Biochemist: Which surface of the target does the binder cover?

Structural biologist: The target is a flavodoxin-like domain-containing protein from Bacillota. The helical minibinder covers several loops and an adjoining helical stretch, a mix of aromatic, aliphatic and charged side chains. All structures and binding effects here are model predictions, so experiments might disagree.

Biochemist: The target sequence is: MKYAIVYSSITGNTKKLAESIKNKITECYFGNPSDEALSADTIFLGFWAAKNSCSADVQSFIEKLSGKKLFIFGTAGYNNTKEYFEEILSNVKSHVPSSNTIIGTYMCQGKVSDTKQDMIKKDNAEMYKAIKDNLAESERHPNEDDIKALISEIEKSNL

The binder starts as: QSESFKKALSNLKILMKKLREAVEEGPSSSELISLAEQVAVFFDFISDDQEKRLAEEYGKEVMLLKSYLELIQREDPKEAIKKIKELMEKQ

This is the structural model for those sequences.
């Protein structure tokens, strides 16, 4: 198998990015972390930001990778700055065994639900005040420009 | 004993009550996904030290919330909650 698209998502932000990649690559594994995907030479790995990194199932999958080309993509909701995304990507990359080659990365903002915004406002008022404009902006993400940027980064990578 | 730890503990207990109710009542998939979002936010906002302290006294509860978050990502929400019920009953 040449390609796999492997992702985790709770509310669909990361799934939307994964689906845009699938539209470009028709015969591949497409789904959650699974040993079935380990047969691929090139893996598109999608995560949502959990504790400023990735979820445990994504981390466990990454740690099984050997000798793969890896394109890492993700969503995070609390900010929309290069520095915010670079920090999260750095944490996720730290799990990648050295035999693998990271051929590219991409992150964009994902939608933060009303439920999450209400919890932040209730449970961490100082943070809410600091990021409320970012939370409002998150309603427009992931969008078509984000998808275009993702596809552009993939086209730049050495597939 | 800090106020932020007391809040973390209170939030843990609230989420565990909601999870036990979900096991008993069988809510919609949308409601189950919303609960998973709440669990994810909880873990985003506690420190590693707070999580460790919670796990020392409430290790089963921390494990169940983490398991729920992982299962909801991989399974149909209704199947995820059934597996949580099984994990609760093994205690």
């Amino acid at each position: 198998m040449k390609y796999a698209i492997v992702y985790s998502s709770i509310t669909g932000n990361t799934k939307k990015l994964a689906e845009s990649i699938k539209n470009k690559i028709t015969e591949c594994y497409f789904g959650n972390p699974s040993d079935e995907a380990l047969s691929a030479d090139t893996i598109f790995l999608g995560f949502w930001a959990a504790k400023n990194s990735c979820s445990a199932d994504v981390q466990s999958f990454i740690e099984k990778l050997s000798g793969k080309k890896l394109f890492i993509f993700g969503t995070a909701g609390y900010n929309n700055t290069k520095e915010y995304f670079e920090e999260i990507l750095s944490n996720v990359k730290s799990h990648v065994p050295s035999s693998n080659t990271i051929i590219g990365t991409y992150m964009c903002q994902g939608k933060v639900s009303d439920t999450k915004q209400d919890m932040i406002k209730k449970d961490n008022a100082e943070m809410y005040k600091a990021i409320k404009d970012n939370l409002a902006e998150s309603e427009r993400h992931p969008n078509e420009d984000d998808i275009k940027a993702l596809i552009s980064e993939i086209e730049k990578s050495n597939l | 004993q800090s106020e932020s730890f007391k809040k973390a503990l209170s939030n843990l207990k609230i989420l565990m009550k909601k999870l036990r109710e979900a096991v008993e009542e069988g809510p919609s998939s949308s409601e189950l996904i919303s609960l998973a979002e709440q669990v994810a936010v909880f873990f985003d906002f506690i420190s590693d030290d707070q999580e460790k302290r919670l796990a020392e006294e409430y290790g089963k509860e921390v494990m169940l919330l983490k398991s729920y978050l992982e299962l909801i990502q991989r399974e149909d929400p209704k199947e995820a909650i059934k597996k949580i019920k099984e994990l609760m009953e093994k205690q």

What do N11K and Q73S do together?

Structural biologist: Binder N11 grazes target D123, while Q73 lies against target I10 and hydrogen-bonds to W48. Predicted affinity is higher, and this candidate becomes the incumbent. K11 replaces binder K7 against D123, and S73 makes only glancing contacts. Lysine plausibly suits the acidic partner, but neither substitution is isolated.

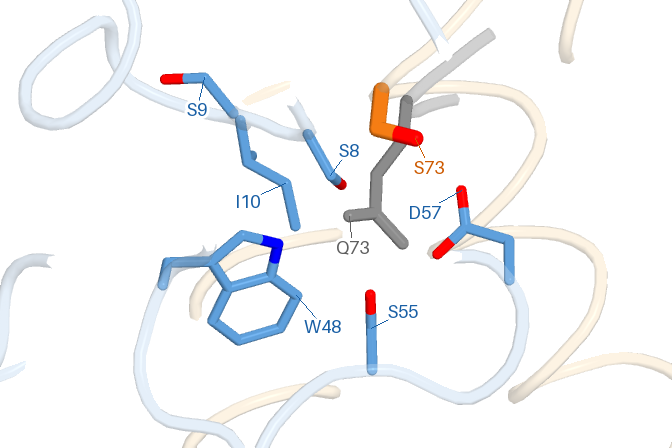
Q73S near target I10, W48 and D57, with the old side chain gray, the new one orange and target residues blue. In every panel, a dashed line is a polar contact in that particular model; some don't hold up in repeat predictions, and the text doesn't count them.

Biochemist: What about E51R in the binder's third helix?

Structural biologist: E51 forms a salt bridge with target K51. The modelled interaction gets weaker. Arginine finds no steady partner, perhaps because it brings positive charge near a lysine.

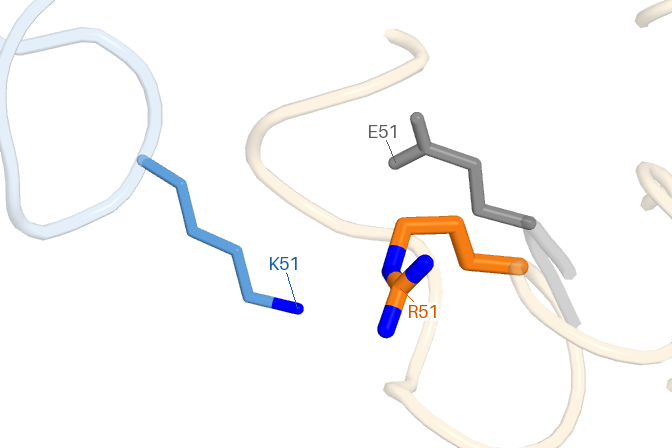
E51R beside target K51.

Biochemist: And A40R with F45S, in the second helix?

Structural biologist: A40 rests on target W48, and F45 on target Y78, I120 and M127. The candidate is far inferior by the score and has no reliable placement. Crowding by arginine or loss of hydrophobic contact could be responsible.

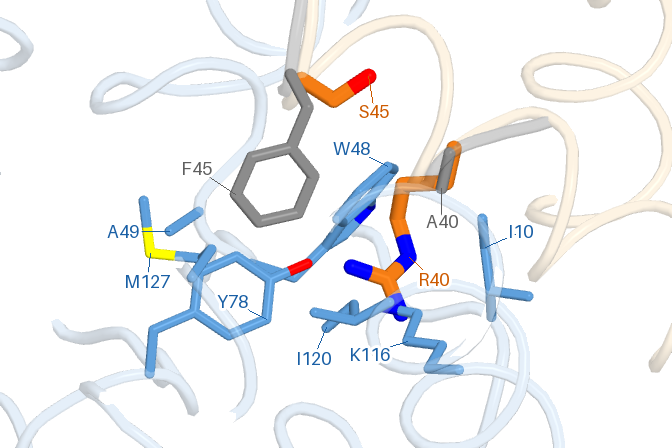
A40R and F45S laid onto the earlier pose, near target W48, Y78, I120 and M127.

Biochemist: How does E51Q fare?

Structural biologist: It replaces the same salt-bridging glutamate, and predicted affinity is lower. Glutamine only brushes target K51, while binder I72 meets target I10 and S73 hydrogen-bonds to target S8. These shifts leave the cause unsettled.

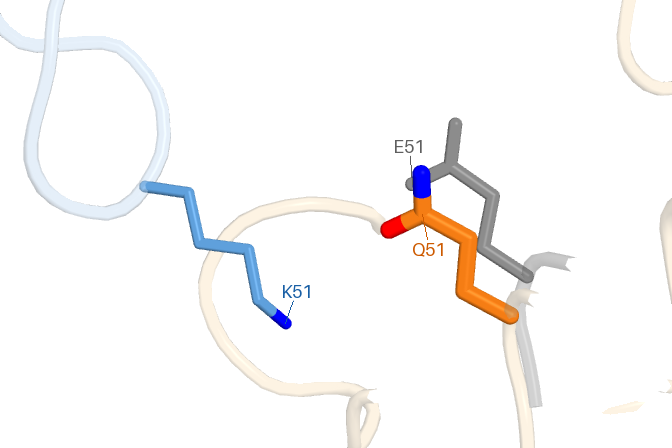
E51Q beside target K51.

Biochemist: What happens with F45L?

Structural biologist: The phenylalanine spans target Y78, I120 and M127. This substitution is predicted to stabilize the complex and is carried forward. Leucine keeps only M127, but binder F43 gains a backbone hydrogen bond to target K51. A smaller hydrophobic group may let the helix settle better.

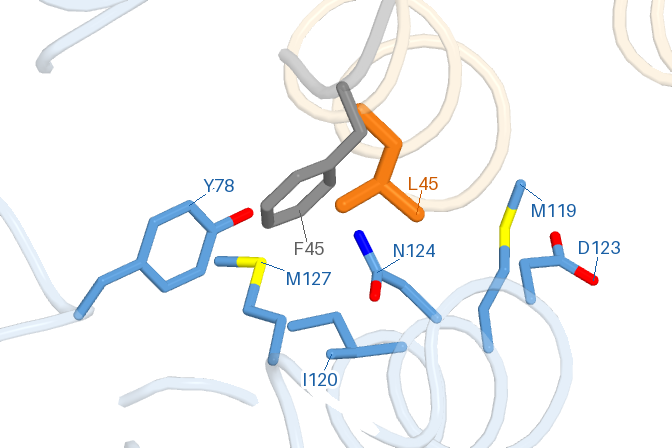
F45L among target Y78, I120, N124 and M127.

Biochemist: And A40V?

Structural biologist: Alanine touches target W48. The modelled interaction gets stronger, so V40 joins the incumbent. Valine reaches both W48 and target K116, probably filling space between the ring and the lysine's aliphatic stem. Binder L45 also gains target N124, though F43 stops leaning on K51.

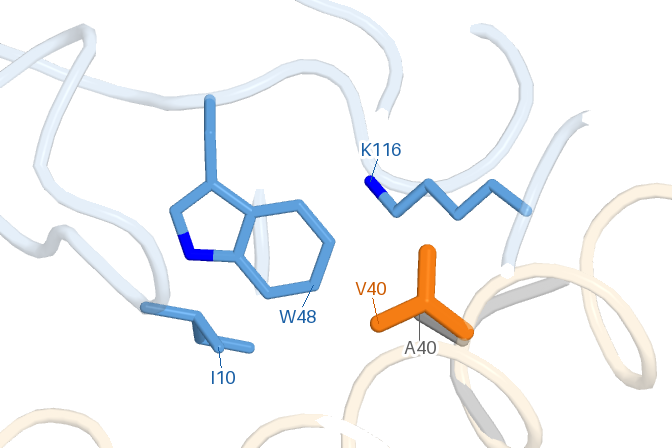
A40V near target I10, W48 and K116.

Biochemist: What does D44I do?

Structural biologist: Binder D44 hydrogen-bonds to the backbone of target K51 and to Y78, which it also lies against. Predicted affinity is much lower. Isoleucine still touches Y78 but cannot make either bond, the likely cost. The binder's fourth helix also loses contacts with target I10 and P33, though it gains one with D57.

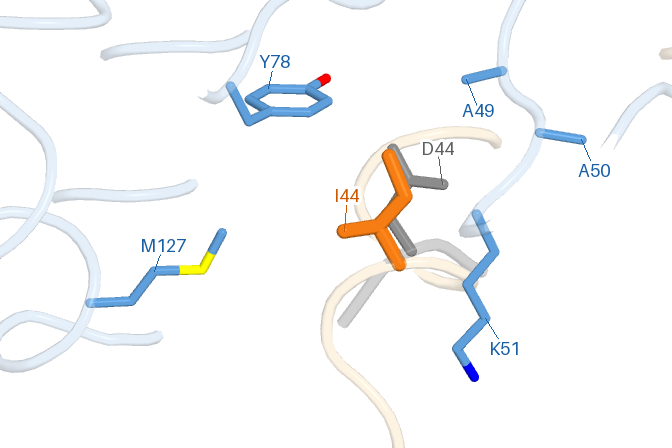
D44I near target A50, K51 and Y78.

Biochemist: How about V41I with F42Y?

Structural biologist: V41 sits against target K116 and M119, and F42 skims M119. The pair is predicted to be very harmful, and no dependable pose emerges. Both side chains grow, so crowding is possible, but either could be at fault.

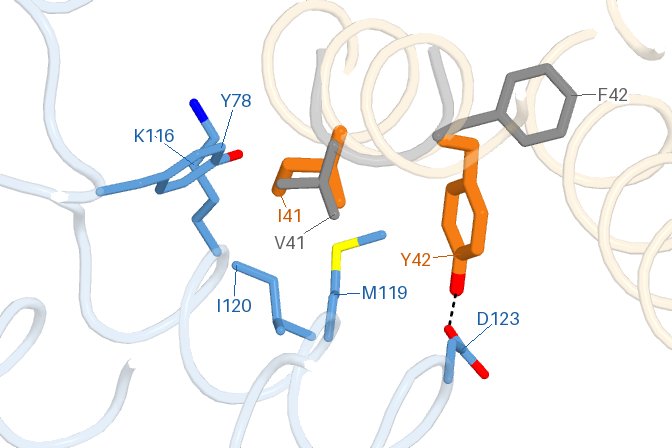
V41I and F42Y near target K116, M119 and I120.

Biochemist: What about D44M?

Structural biologist: Again this replaces the aspartate bonded to target K51 and Y78. The candidate is inferior by the score. Methionine reaches target Y78, I120 and M127, while binder L45 loses M127. The added hydrophobic contact apparently cannot repay the missing hydrogen bonds.

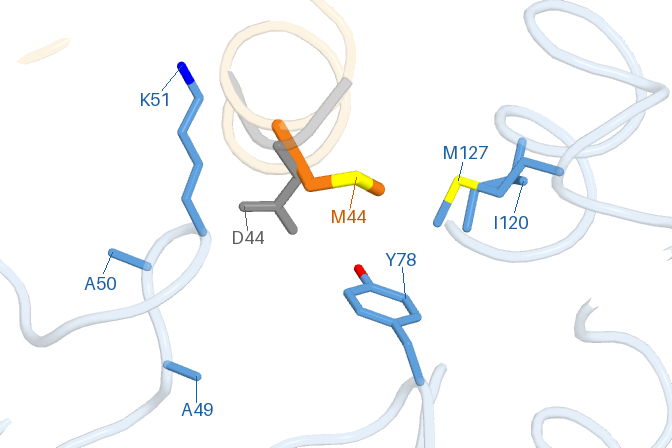
D44M near target K51, Y78, I120 and M127.

Biochemist: And I33L with V41A?

Structural biologist: Binder I33 lightly touches target I10 and T11, and V41 meets K116 and M119. Together the substitutions are predicted to destabilize the complex. L33 grazes only I10, A41 keeps only M119, and binder V40 also loses K116. Looser packing around that lysine may be the cause, though neither change is isolated.

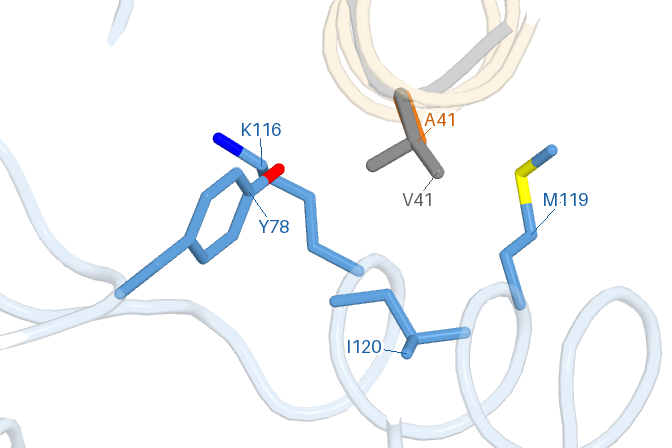
V41A near target K116, M119 and I120.

Biochemist: What does E51F do?

Structural biologist: It removes the glutamate paired with target K51. This is predicted to be harmless, with about the same standing, and the incumbent stays. Phenylalanine has no steady contact, and binder K11 loses its salt bridge to target D123. So the E51 bridge looks dispensable, and the contacts don't explain why arginine and glutamine fare worse.

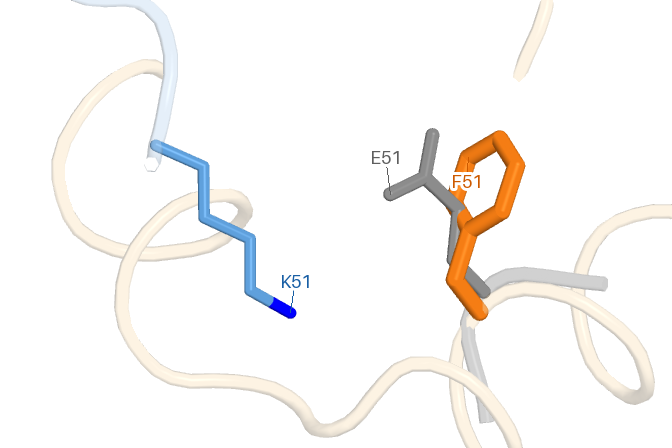
E51F beside target K51.

Biochemist: How do V40S and R74N fare together?

Structural biologist: V40 contacts target W48 and K116, while R74 lies on target N32 and hydrogen-bonds to the P33 backbone. Predicted affinity is lower. Serine hardly reaches valine's partners, whereas N74 hydrogen-bonds to target N32 and D57. Lost hydrophobic packing would fit the A40V result, but R74N may contribute.

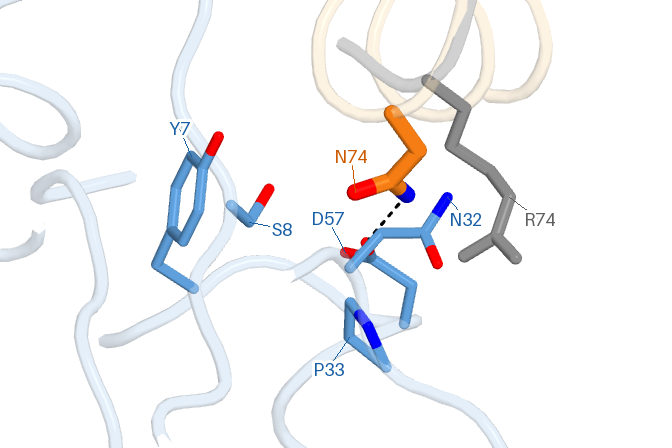
R74N near target N32, P33 and D57.

Biochemist: And D44F with I72D?

Structural biologist: D44 holds target K51 and Y78, and binder I72 just brushes target I10. The modelled interaction gets far weaker, with no trustworthy pose. Phenylalanine cannot supply aspartate's hydrogen bonds, and a charge near I10 may add to the damage.

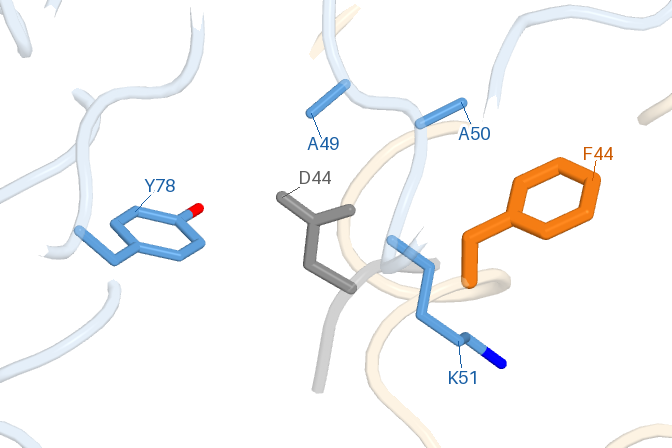
D44F laid onto the earlier pose, near target A50, K51 and Y78.

Biochemist: What about E37S?

Structural biologist: Binder E37 lies along target T11 and K116 and hydrogen-bonds to S113. The substitution is predicted to be harmful. Serine retains only K116, probably being too short for S113, and it offers no negative charge to complement the lysine.

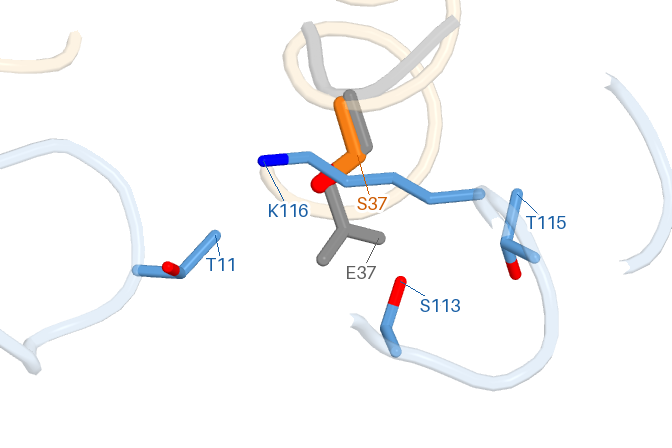
E37S near target T11, S113 and K116.

Biochemist: How does D44K do?

Structural biologist: The aspartate it replaces bonds to target Y78 and the K51 backbone. Predicted affinity is far lower, and the binder cannot be placed with confidence. Lysine cannot accept those hydrogen bonds, which fits the other replacements here, and it adds positive charge near K51.

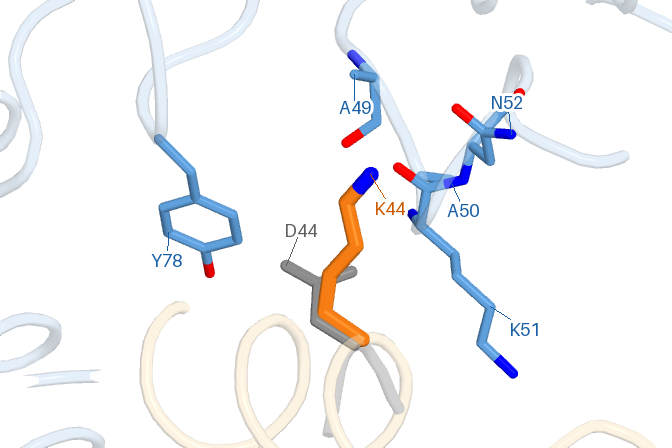
D44K laid onto the earlier pose, near target K51, N52 and Y78.

Biochemist: And V41D with F43D?

Structural biologist: V41 nestles against target K116 and M119, and the F43 backbone hydrogen-bonds to target K51. The pair is predicted to destabilize the complex severely, leaving no credible pose. Burying a charge against methionine is probably costly, and two aspartates may unsettle the helix, but their effects cannot be separated.

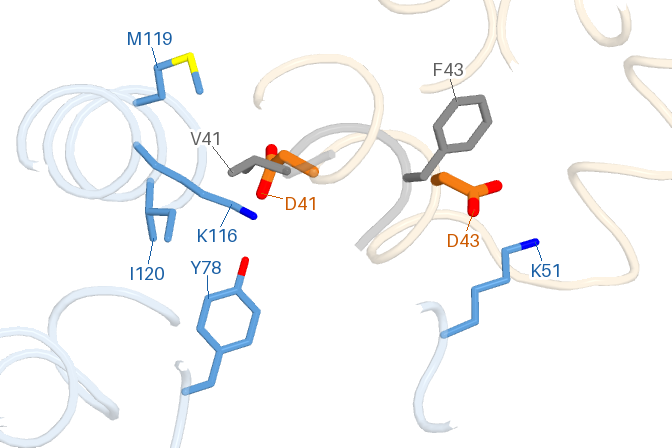
V41D and F43D near target K51, K116 and M119.

Biochemist: What happens with E37D and D48P?

Structural biologist: E37 contacts target T11, S113 and K116, and binder D48 forms a salt bridge with target K51. Predicted affinity is essentially unchanged, so the incumbent stays. D37 keeps the S113 bond and touches T115 and K116, while proline only skims K51. A shorter acid seems adequate and this bridge expendable, unless the effects offset each other.

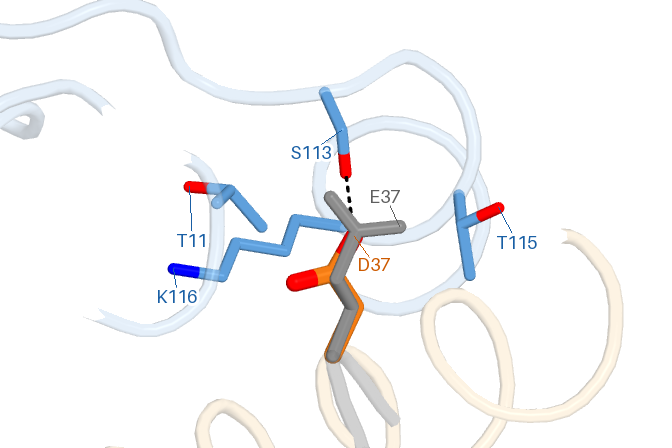
E37D near target T11, S113, T115 and K116.

Biochemist: Which design is best overall?

Structural biologist: The one carrying N11K, Q73S, F45L and A40V. It is far superior to the start by the score, with a confidently predicted interface.

Its sequence is: QSESFKKALSKLKILMKKLREAVEEGPSSSELISLAEQVVVFFDLISDDQEKRLAEEYGKEVMLLKSYLELISREDPKEAIKKIKELMEKQ

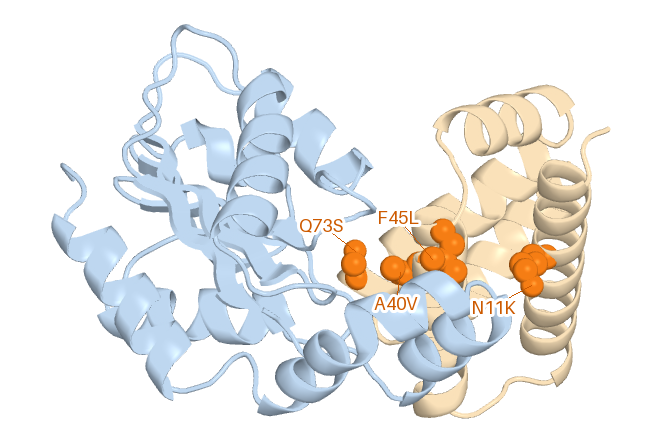
The final complex, with the target pale blue, the binder pale orange and side chains that differ from the start as orange spheres.

Biochemist: So what does this target want from a binder?

Structural biologist: The predictions favor an interface carried by the binder's second helix. Position 44 prefers aspartate, bonding to target Y78 and the K51 backbone, over every replacement tried. Position 37 suits an acid that reaches target S113. Around these, modest hydrophobic side chains do best: valine at 40 against target W48 and K116, leucine at 45 against M127, and probably valine at 41 against K116 and M119. Lysine at 11, facing target D123, and serine at 73 are favored as a pair.

The salt bridges to target K51 seem less important, although arginine and glutamine at binder position 51 are disfavored. Above all, the predictions argue against giving up the hydrogen bonds at 44 or trimming 37 to serine. Less certainly, since those substitutions come in pairs, they argue against charged or polar residues at 40, 41 and 45, and against resizing 41.